# Mutating a nanobody against a Muribaculaceae N-acetyltransferase

The target is an N-acetyltransferase from Muribaculaceae.

Target sequence: MIIQEQKWANHTRILIVDEYASVQLEIFDKPQFGSLNITAFIYNLWTDPDHRRKGYAKRMLAAAEREAASHGQSSVFLDWNLKDTPQAIREWYMRNGYAEVGFNSTGDYSRLKKELNTTKR

Starting nanobody, numbered sequentially rather than by an antibody scheme: QVQLVETGGGSVQAGDSLTLSCAASERLSSINDIGWYRQVPGKEREPVAALENVLGMPNYADSVEGRFTISRDNAKNTMYLRMSSLKPEDTAVYYCAALKISAYVGPKYYWGQGTQVTVSS

All structures and binding outcomes here are computed predictions, not measurements.

1. With E52D+G106A, the binder is predicted to engage the target less readily than the starting design. The mutations shorten an acidic side chain in CDR2 and add a methyl group in CDR3. Neither molecule docks convincingly, so contacts cannot explain the difference. The starting design remains the current lead.

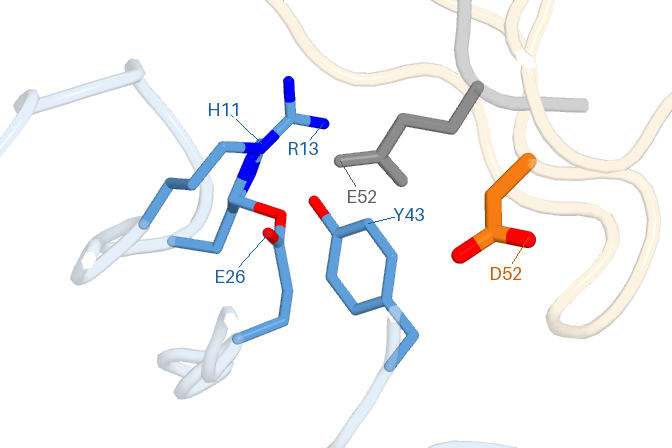
E52D near target His11, Arg13, Glu26 and Tyr43, with the old side chain gray, the new one orange and target residues blue. Only one of the repeated predictions is pictured each time, with dashes for its possible hydrogen bonds; the discussion ignores those that don't recur across predictions.

2. If the binder acquires P107Y, the complex is expected to be less stable. Replacing this CDR3 proline frees the backbone and adds a bulky ring, but with no reliable pose before or after, the cause stays open. Pro107 is kept.

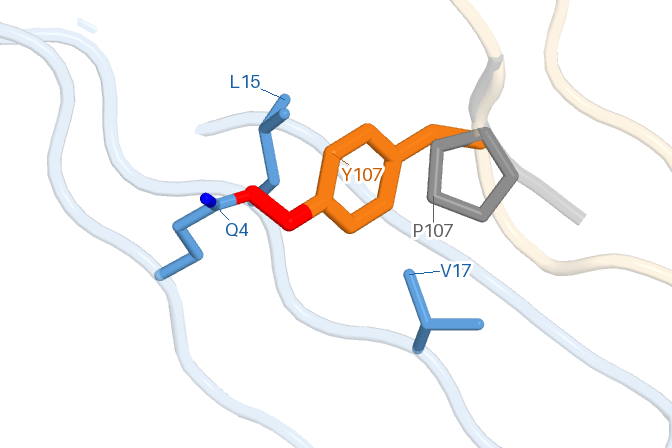
P107Y near target Gln4, Leu15 and Val17, with the old binder laid onto the new pose.

3. Predicted affinity for the E52V candidate goes up. The binder now settles into a defined pose, with Val52 of CDR2 against target Tyr43. A small hydrophobic side chain may suit that ring because it is cheaper to bury than a carboxylate, at least in this version of the binder. This becomes the current lead.

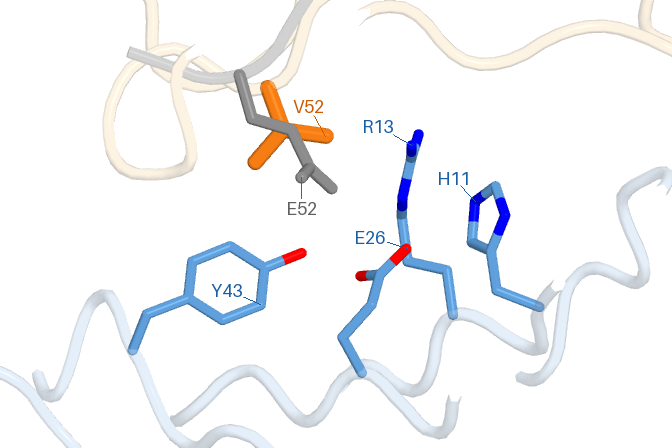
E52V with target His11, Arg13, Glu26 and Tyr43.

4. Against the current lead, D33I+V54E is predicted to be weaker. In the lead, Asp33 of CDR1 hydrogen-bonds to target Gln24, and Val54 of CDR2 rests on target Tyr43. Isoleucine cannot make that side-chain bond, and glutamate brings charge to a nonpolar contact. Either could explain why the pose becomes uncertain, and both are dropped.

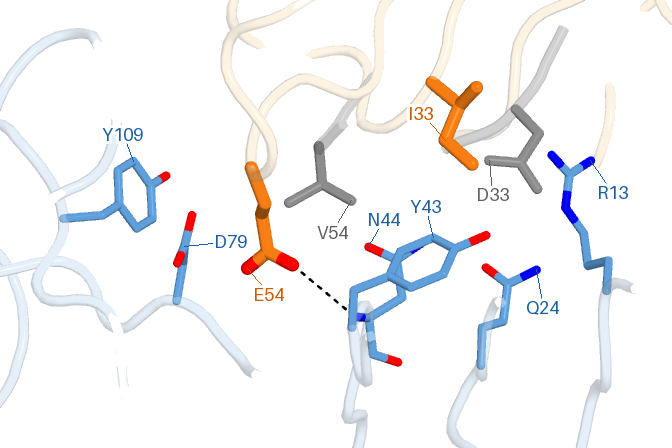
D33I+V54E with target residues including Arg13, Gln24, Tyr43 and Asn44.

5. Carrying I101S+G106M, the binder is predicted to bind far less readily. In the lead's CDR3, Ile101 lies against target Asn44 and Trp46, while Gly106 just grazes that tryptophan. Serine gives up hydrophobic surface and methionine demands room that glycine never needed. No dependable pose survives, the blame cannot be divided, and the lead stands.

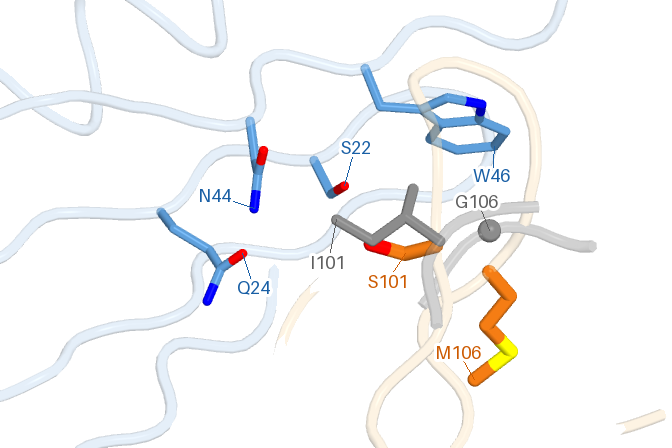
I101S+G106M laid onto the earlier pose, beside target Ser22, Gln24, Asn44 and Trp46.

6. With Y109W, the modelled complex is more stable. Tyr109 in CDR3 only brushes target Gln6, whereas tryptophan hydrogen-bonds to target Gln4. Elsewhere, binder Val52 and Asn59 pick up target Arg13, and binder Leu99 meets target Leu15, although binder Met57 leaves target Phe33. The benefit may therefore combine the new bond with a wider reseating. Y109W is carried forward.

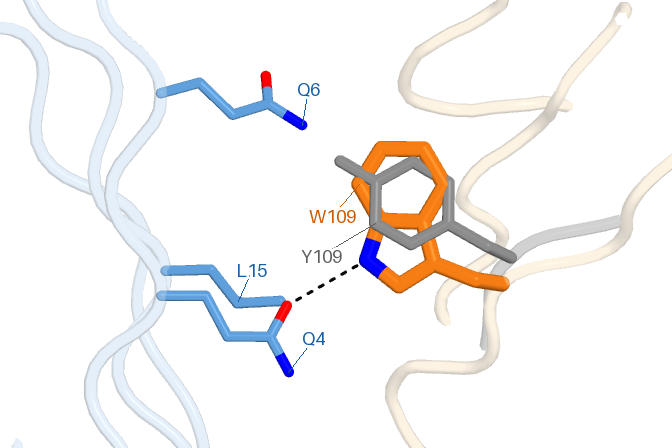
Y109W with target Gln4, Gln6 and Leu15.

7. For V52E+A103G, predicted affinity rises. The restored binder Glu52 gives up valine's packing on target Arg13 and Tyr43 and scarcely reaches the arginine. Gly103 in CDR3 keeps the backbone hydrogen bond that alanine makes to target Trp46. Binder Val54 gains target Glu26 and Phe41, and binder Leu55 trades target Glu26 for Phe28, while binder Asn59 and Ile101 let go of target Arg13 and Asn44, respectively. Glycine may relax the loop, but the contacts give no clear explanation and neither mutation is isolated. Both enter the lead, so valine at 52 is not essential.

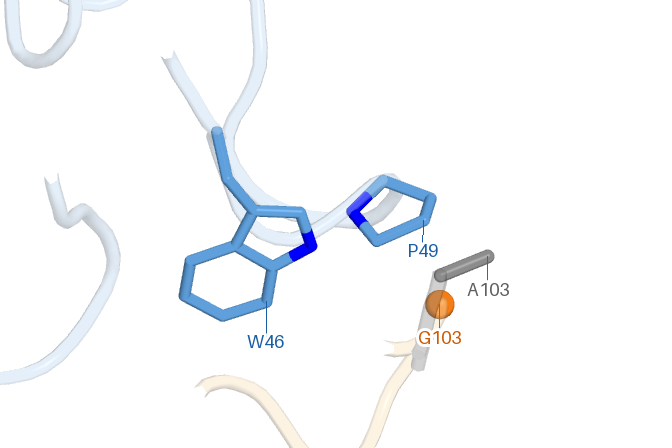
A103G with target Trp46 and Pro49.

8. Compared with the current lead, Y104M+G106Y is far weaker in prediction. The lead's Tyr104, in CDR3, covers target Pro49 and Asp50, and its Gly106 sits at the edge of target Trp46. The candidate cannot be placed reliably. A large ring in place of glycine could crowd or distort the loop, though the methionine may contribute too. Neither is kept.

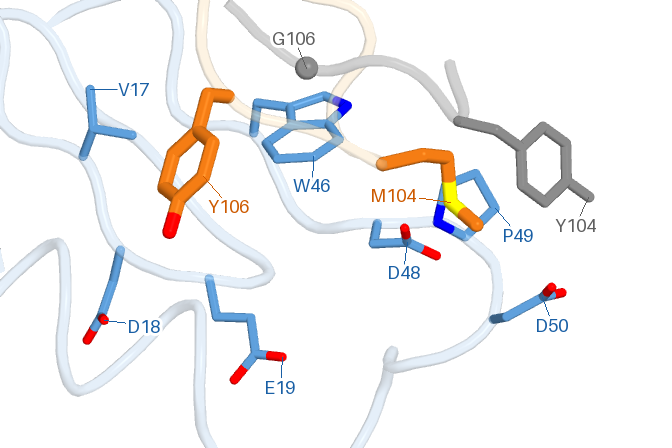
Y104M+G106Y laid onto the earlier pose, near target residues including Val17, Trp46, Pro49 and Asp50.

9. Given Y104R, the binder is expected to bind about as before. Arginine loses the tyrosine's packing on target Pro49 and Asp50 and finds no lasting partner, while binder Asp33 and Ile101 gain packing on target Arg13 and Asn44, respectively. Either the ring contributes little or those gains offset its loss. The lead keeps Tyr104.

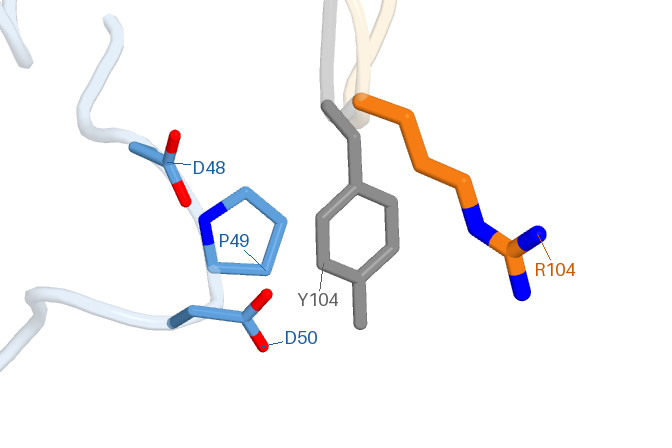
Y104R with target Asp48, Pro49 and Asp50.

10. Should the binder take on V54L+Y104R, the complex is predicted to be much less stable. The lead's Val54 fits against target Glu26, Phe41 and Tyr43, whereas the candidate has no trustworthy pose. Since Y104R alone is about neutral in the same background, suspicion falls on V54L. Leucine is also hydrophobic, but it is longer and branches farther out, which suggests that shape matters here. The lead is unchanged.

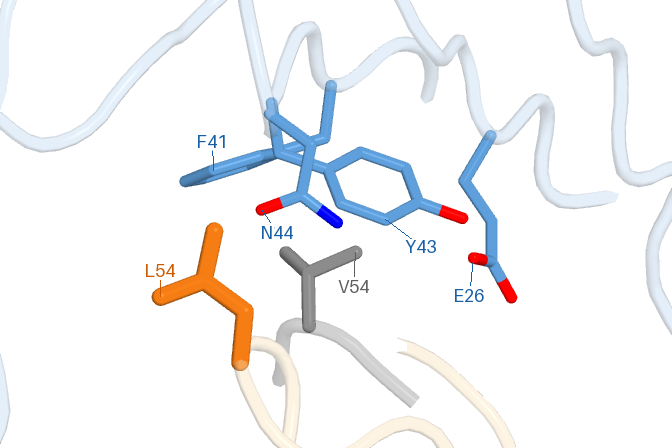
V54L laid onto the earlier pose, beside target Glu26, Phe41, Tyr43 and Asn44.

11. Computed affinity for L28I stays about the same. Neither isomer at this CDR1 position makes a persistent contact with the target, so moving the branch point has little to act on. Binder Ile101 regains target Asn44 without evident benefit, and Leu28 stays.

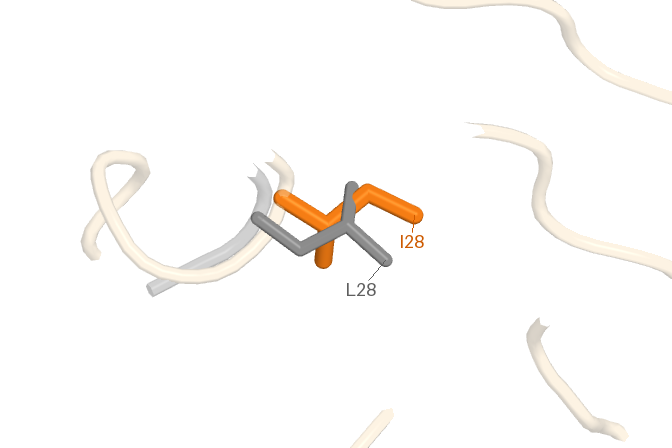
L28I, with no target residue close enough to be drawn.

12. Set against the current lead, D33E+L99F is predicted to be stronger. Binder Glu33 keeps the aspartate's salt bridge to target Arg13 but loses its hydrogen bond to target Gln24. In CDR3, Phe99 holds target Leu15 as leucine does and also covers Gln24, plausibly because a broad ring lies well across neighbouring strands. Binder Glu52 now packs against target Arg13 and Tyr43 and hydrogen-bonds to Asn44. In exchange, binder Val54 leaves target Glu26 and Phe41, and binder Leu55 leaves target Phe28. Both mutations are adopted.

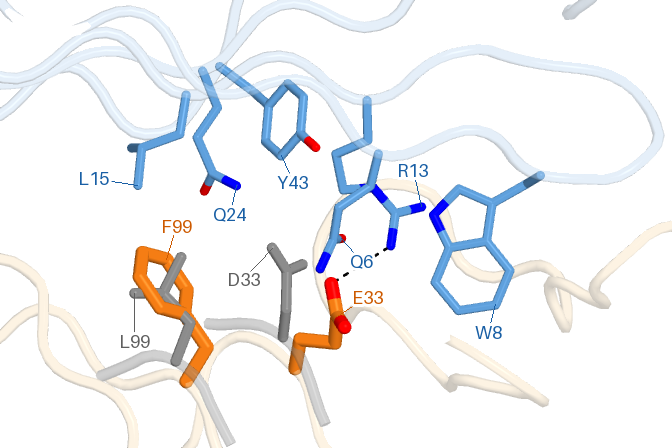
D33E+L99F with target residues including Arg13, Leu15, Gln24 and Tyr43.

13. With N59D+S102D, the binder is predicted to bind more readily. Asp59 in CDR2 preserves the asparagine's packing on target Trp8 and His11 and its hydrogen bond to His11, while the hydrogen bond to target Arg13 becomes a salt bridge. That attraction may outweigh the like charge of target Glu26 nearby. Position 102 in CDR3 only skims target Trp46 either way. Binder Pro47 replaces binder Tyr37 on target Gln6, binder Met57 gains target Gln32, and binder Tyr104 loses target Asp50. The salt bridge is an appealing explanation, but the mutations are not separated, and they go forward together.

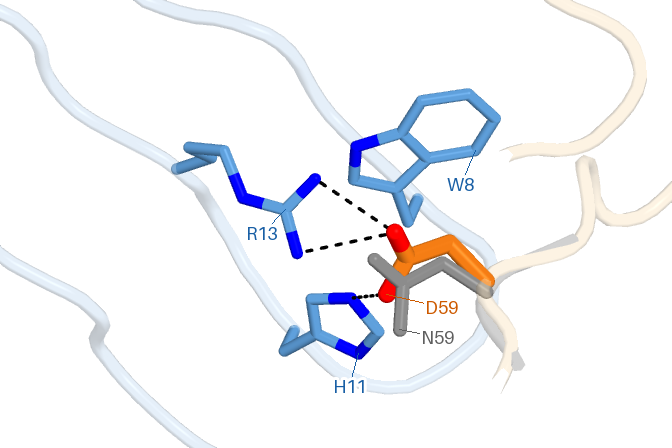
N59D with target Trp8, His11 and Arg13.

14. Once E52W+D59N is introduced, the modelled complex is far less stable. Binder Trp52 finds no steady partner, forfeiting the glutamate's contacts with target Arg13, Tyr43 and Asn44. Binder Asn59 still lies on target Trp8 and His11, but without the salt bridge or the hydrogen bond. Among other shifts, binder Leu55 comes off target Glu26 and Tyr43. Stripping acidic groups from around Arg13 probably hurts, and the indole's bulk may add to that. The candidate is set aside.

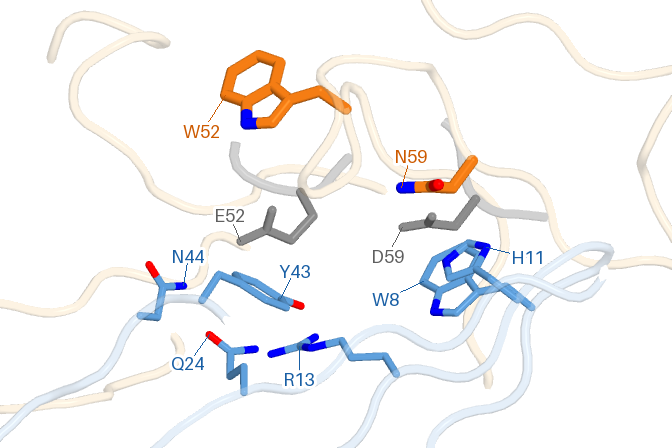
E52W+D59N with target residues including Trp8, His11, Arg13, Tyr43 and Asn44.

15. Predicted affinity for G106A falls sharply. Binder Gly106 makes only glancing contact with target Trp46, yet an added methyl group leaves the binder without a credible pose. Presumably the space is too tight, or CDR3 needs a backbone conformation that favors glycine. Either reading fits the earlier losses in candidates with methionine or tyrosine here. Gly106 is retained.

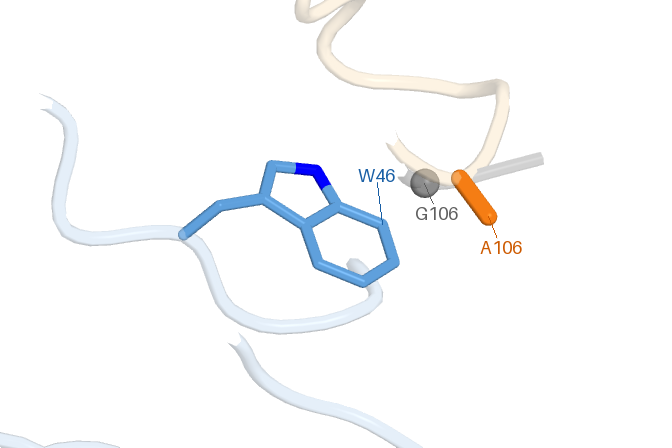
G106A with target Trp46.

16. Y104R, now tried against the newer lead, is roughly equivalent in predicted binding. This time both tyrosine and arginine rest on target Pro49. The aliphatic stretch of arginine can probably stand in for the ring, and its charge brings no apparent advantage. The lead again keeps Tyr104.

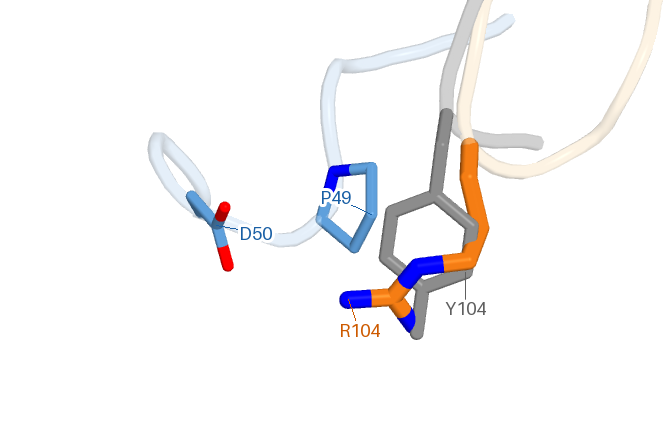
Y104R with target Pro49 and Asp50.

17. Bearing L55Q+G103L, the binder is expected to bind much less readily. The lead's Leu55, in CDR2, nestles against target Glu26, Phe41 and Tyr43, and its Gly103 backbone hydrogen-bonds to target Trp46. The candidate no longer docks with confidence. Glutamine puts a polar amide on a largely aromatic patch, and leucine may crowd a position that has accommodated alanine and glycine. Either could be responsible, and neither is kept.

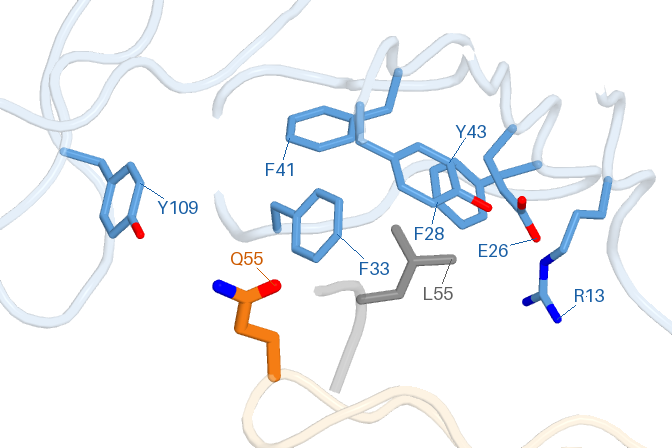
L55Q laid onto the earlier pose, near target residues including Glu26, Phe28, Phe41 and Tyr43.

18. If the binder reverts by F99L, the complex is predicted to be less stable. Phenylalanine spans target Leu15 and Gln24, whereas leucine now loses Leu15 and hardly reaches Gln24. Because binder Glu33 stays in place, this isolates a contribution from the ring and suggests that it supplied at least part of the gain in candidate 12. Phe99 stays.

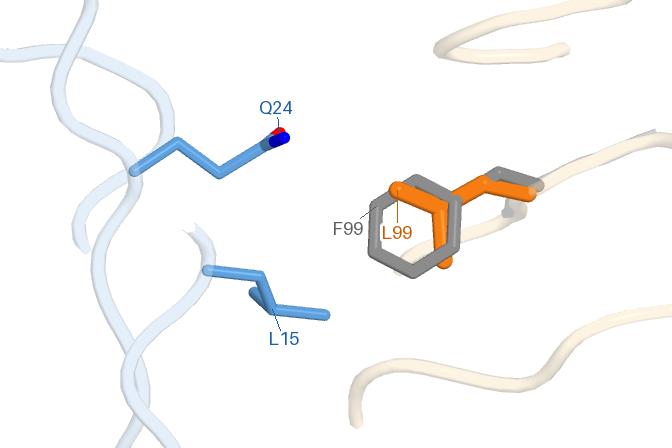
F99L with target Leu15 and Gln24.

The best design overall is candidate 13, which differs from the start by D33E+N59D+L99F+S102D+A103G+Y109W. Its modelled interface is confident, and its predicted binding is far better than that of the starting design.

Final sequence: QVQLVETGGGSVQAGDSLTLSCAASERLSSINEIGWYRQVPGKEREPVAALENVLGMPDYADSVEGRFTISRDNAKNTMYLRMSSLKPEDTAVYYCAAFKIDGYVGPKWYWGQGTQVTVSS

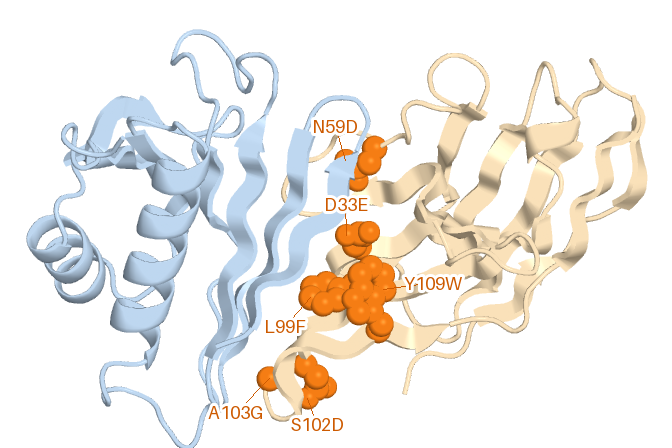
The whole final complex, with the target pale blue, the binder pale orange and side chains that differ from the start as orange spheres.

Against this target, the predictions favor acidic side chains around target Arg13. Binder Glu33 and Asp59 form salt bridges with it, and Asp59 also engages target Trp8 and His11. Binder Glu52 packs on the arginine and hydrogen-bonds to target Asn44, although the preference at 52 depends on context, since valine is favored there in the starting background.

Around that polar centre, they favor well-fitted hydrophobic groups. Binder position 99 does better with phenylalanine than leucine over target Leu15 and Gln24. Binder Val54, Leu55 and Met57 together cover the aromatic surface of target Tyr43, Phe41, Phe28 and Phe33, while binder Ile101 and Pro107 pack against target Trp46. CDR3 is best served by glycine at 106, tryptophan at 109 and probably a small residue at 103, whose backbone bonds to Trp46. The binder's framework contributes too, with Pro47 on target Gln6 and Trp8, and Tyr60, Asp62 and Glu65 along the target loop at Ala9 and Asn10.

The clearest thing to avoid is a side chain at binder position 106. On the less certain evidence of paired mutations, the predictions also disfavor leucine or glutamate at 54, polar replacements at 55 and 101, bulk at 52 and 103, and loss of the acids at 33 and 59. Isoleucine at 28 and arginine at 104 are tolerated, with no predicted gain.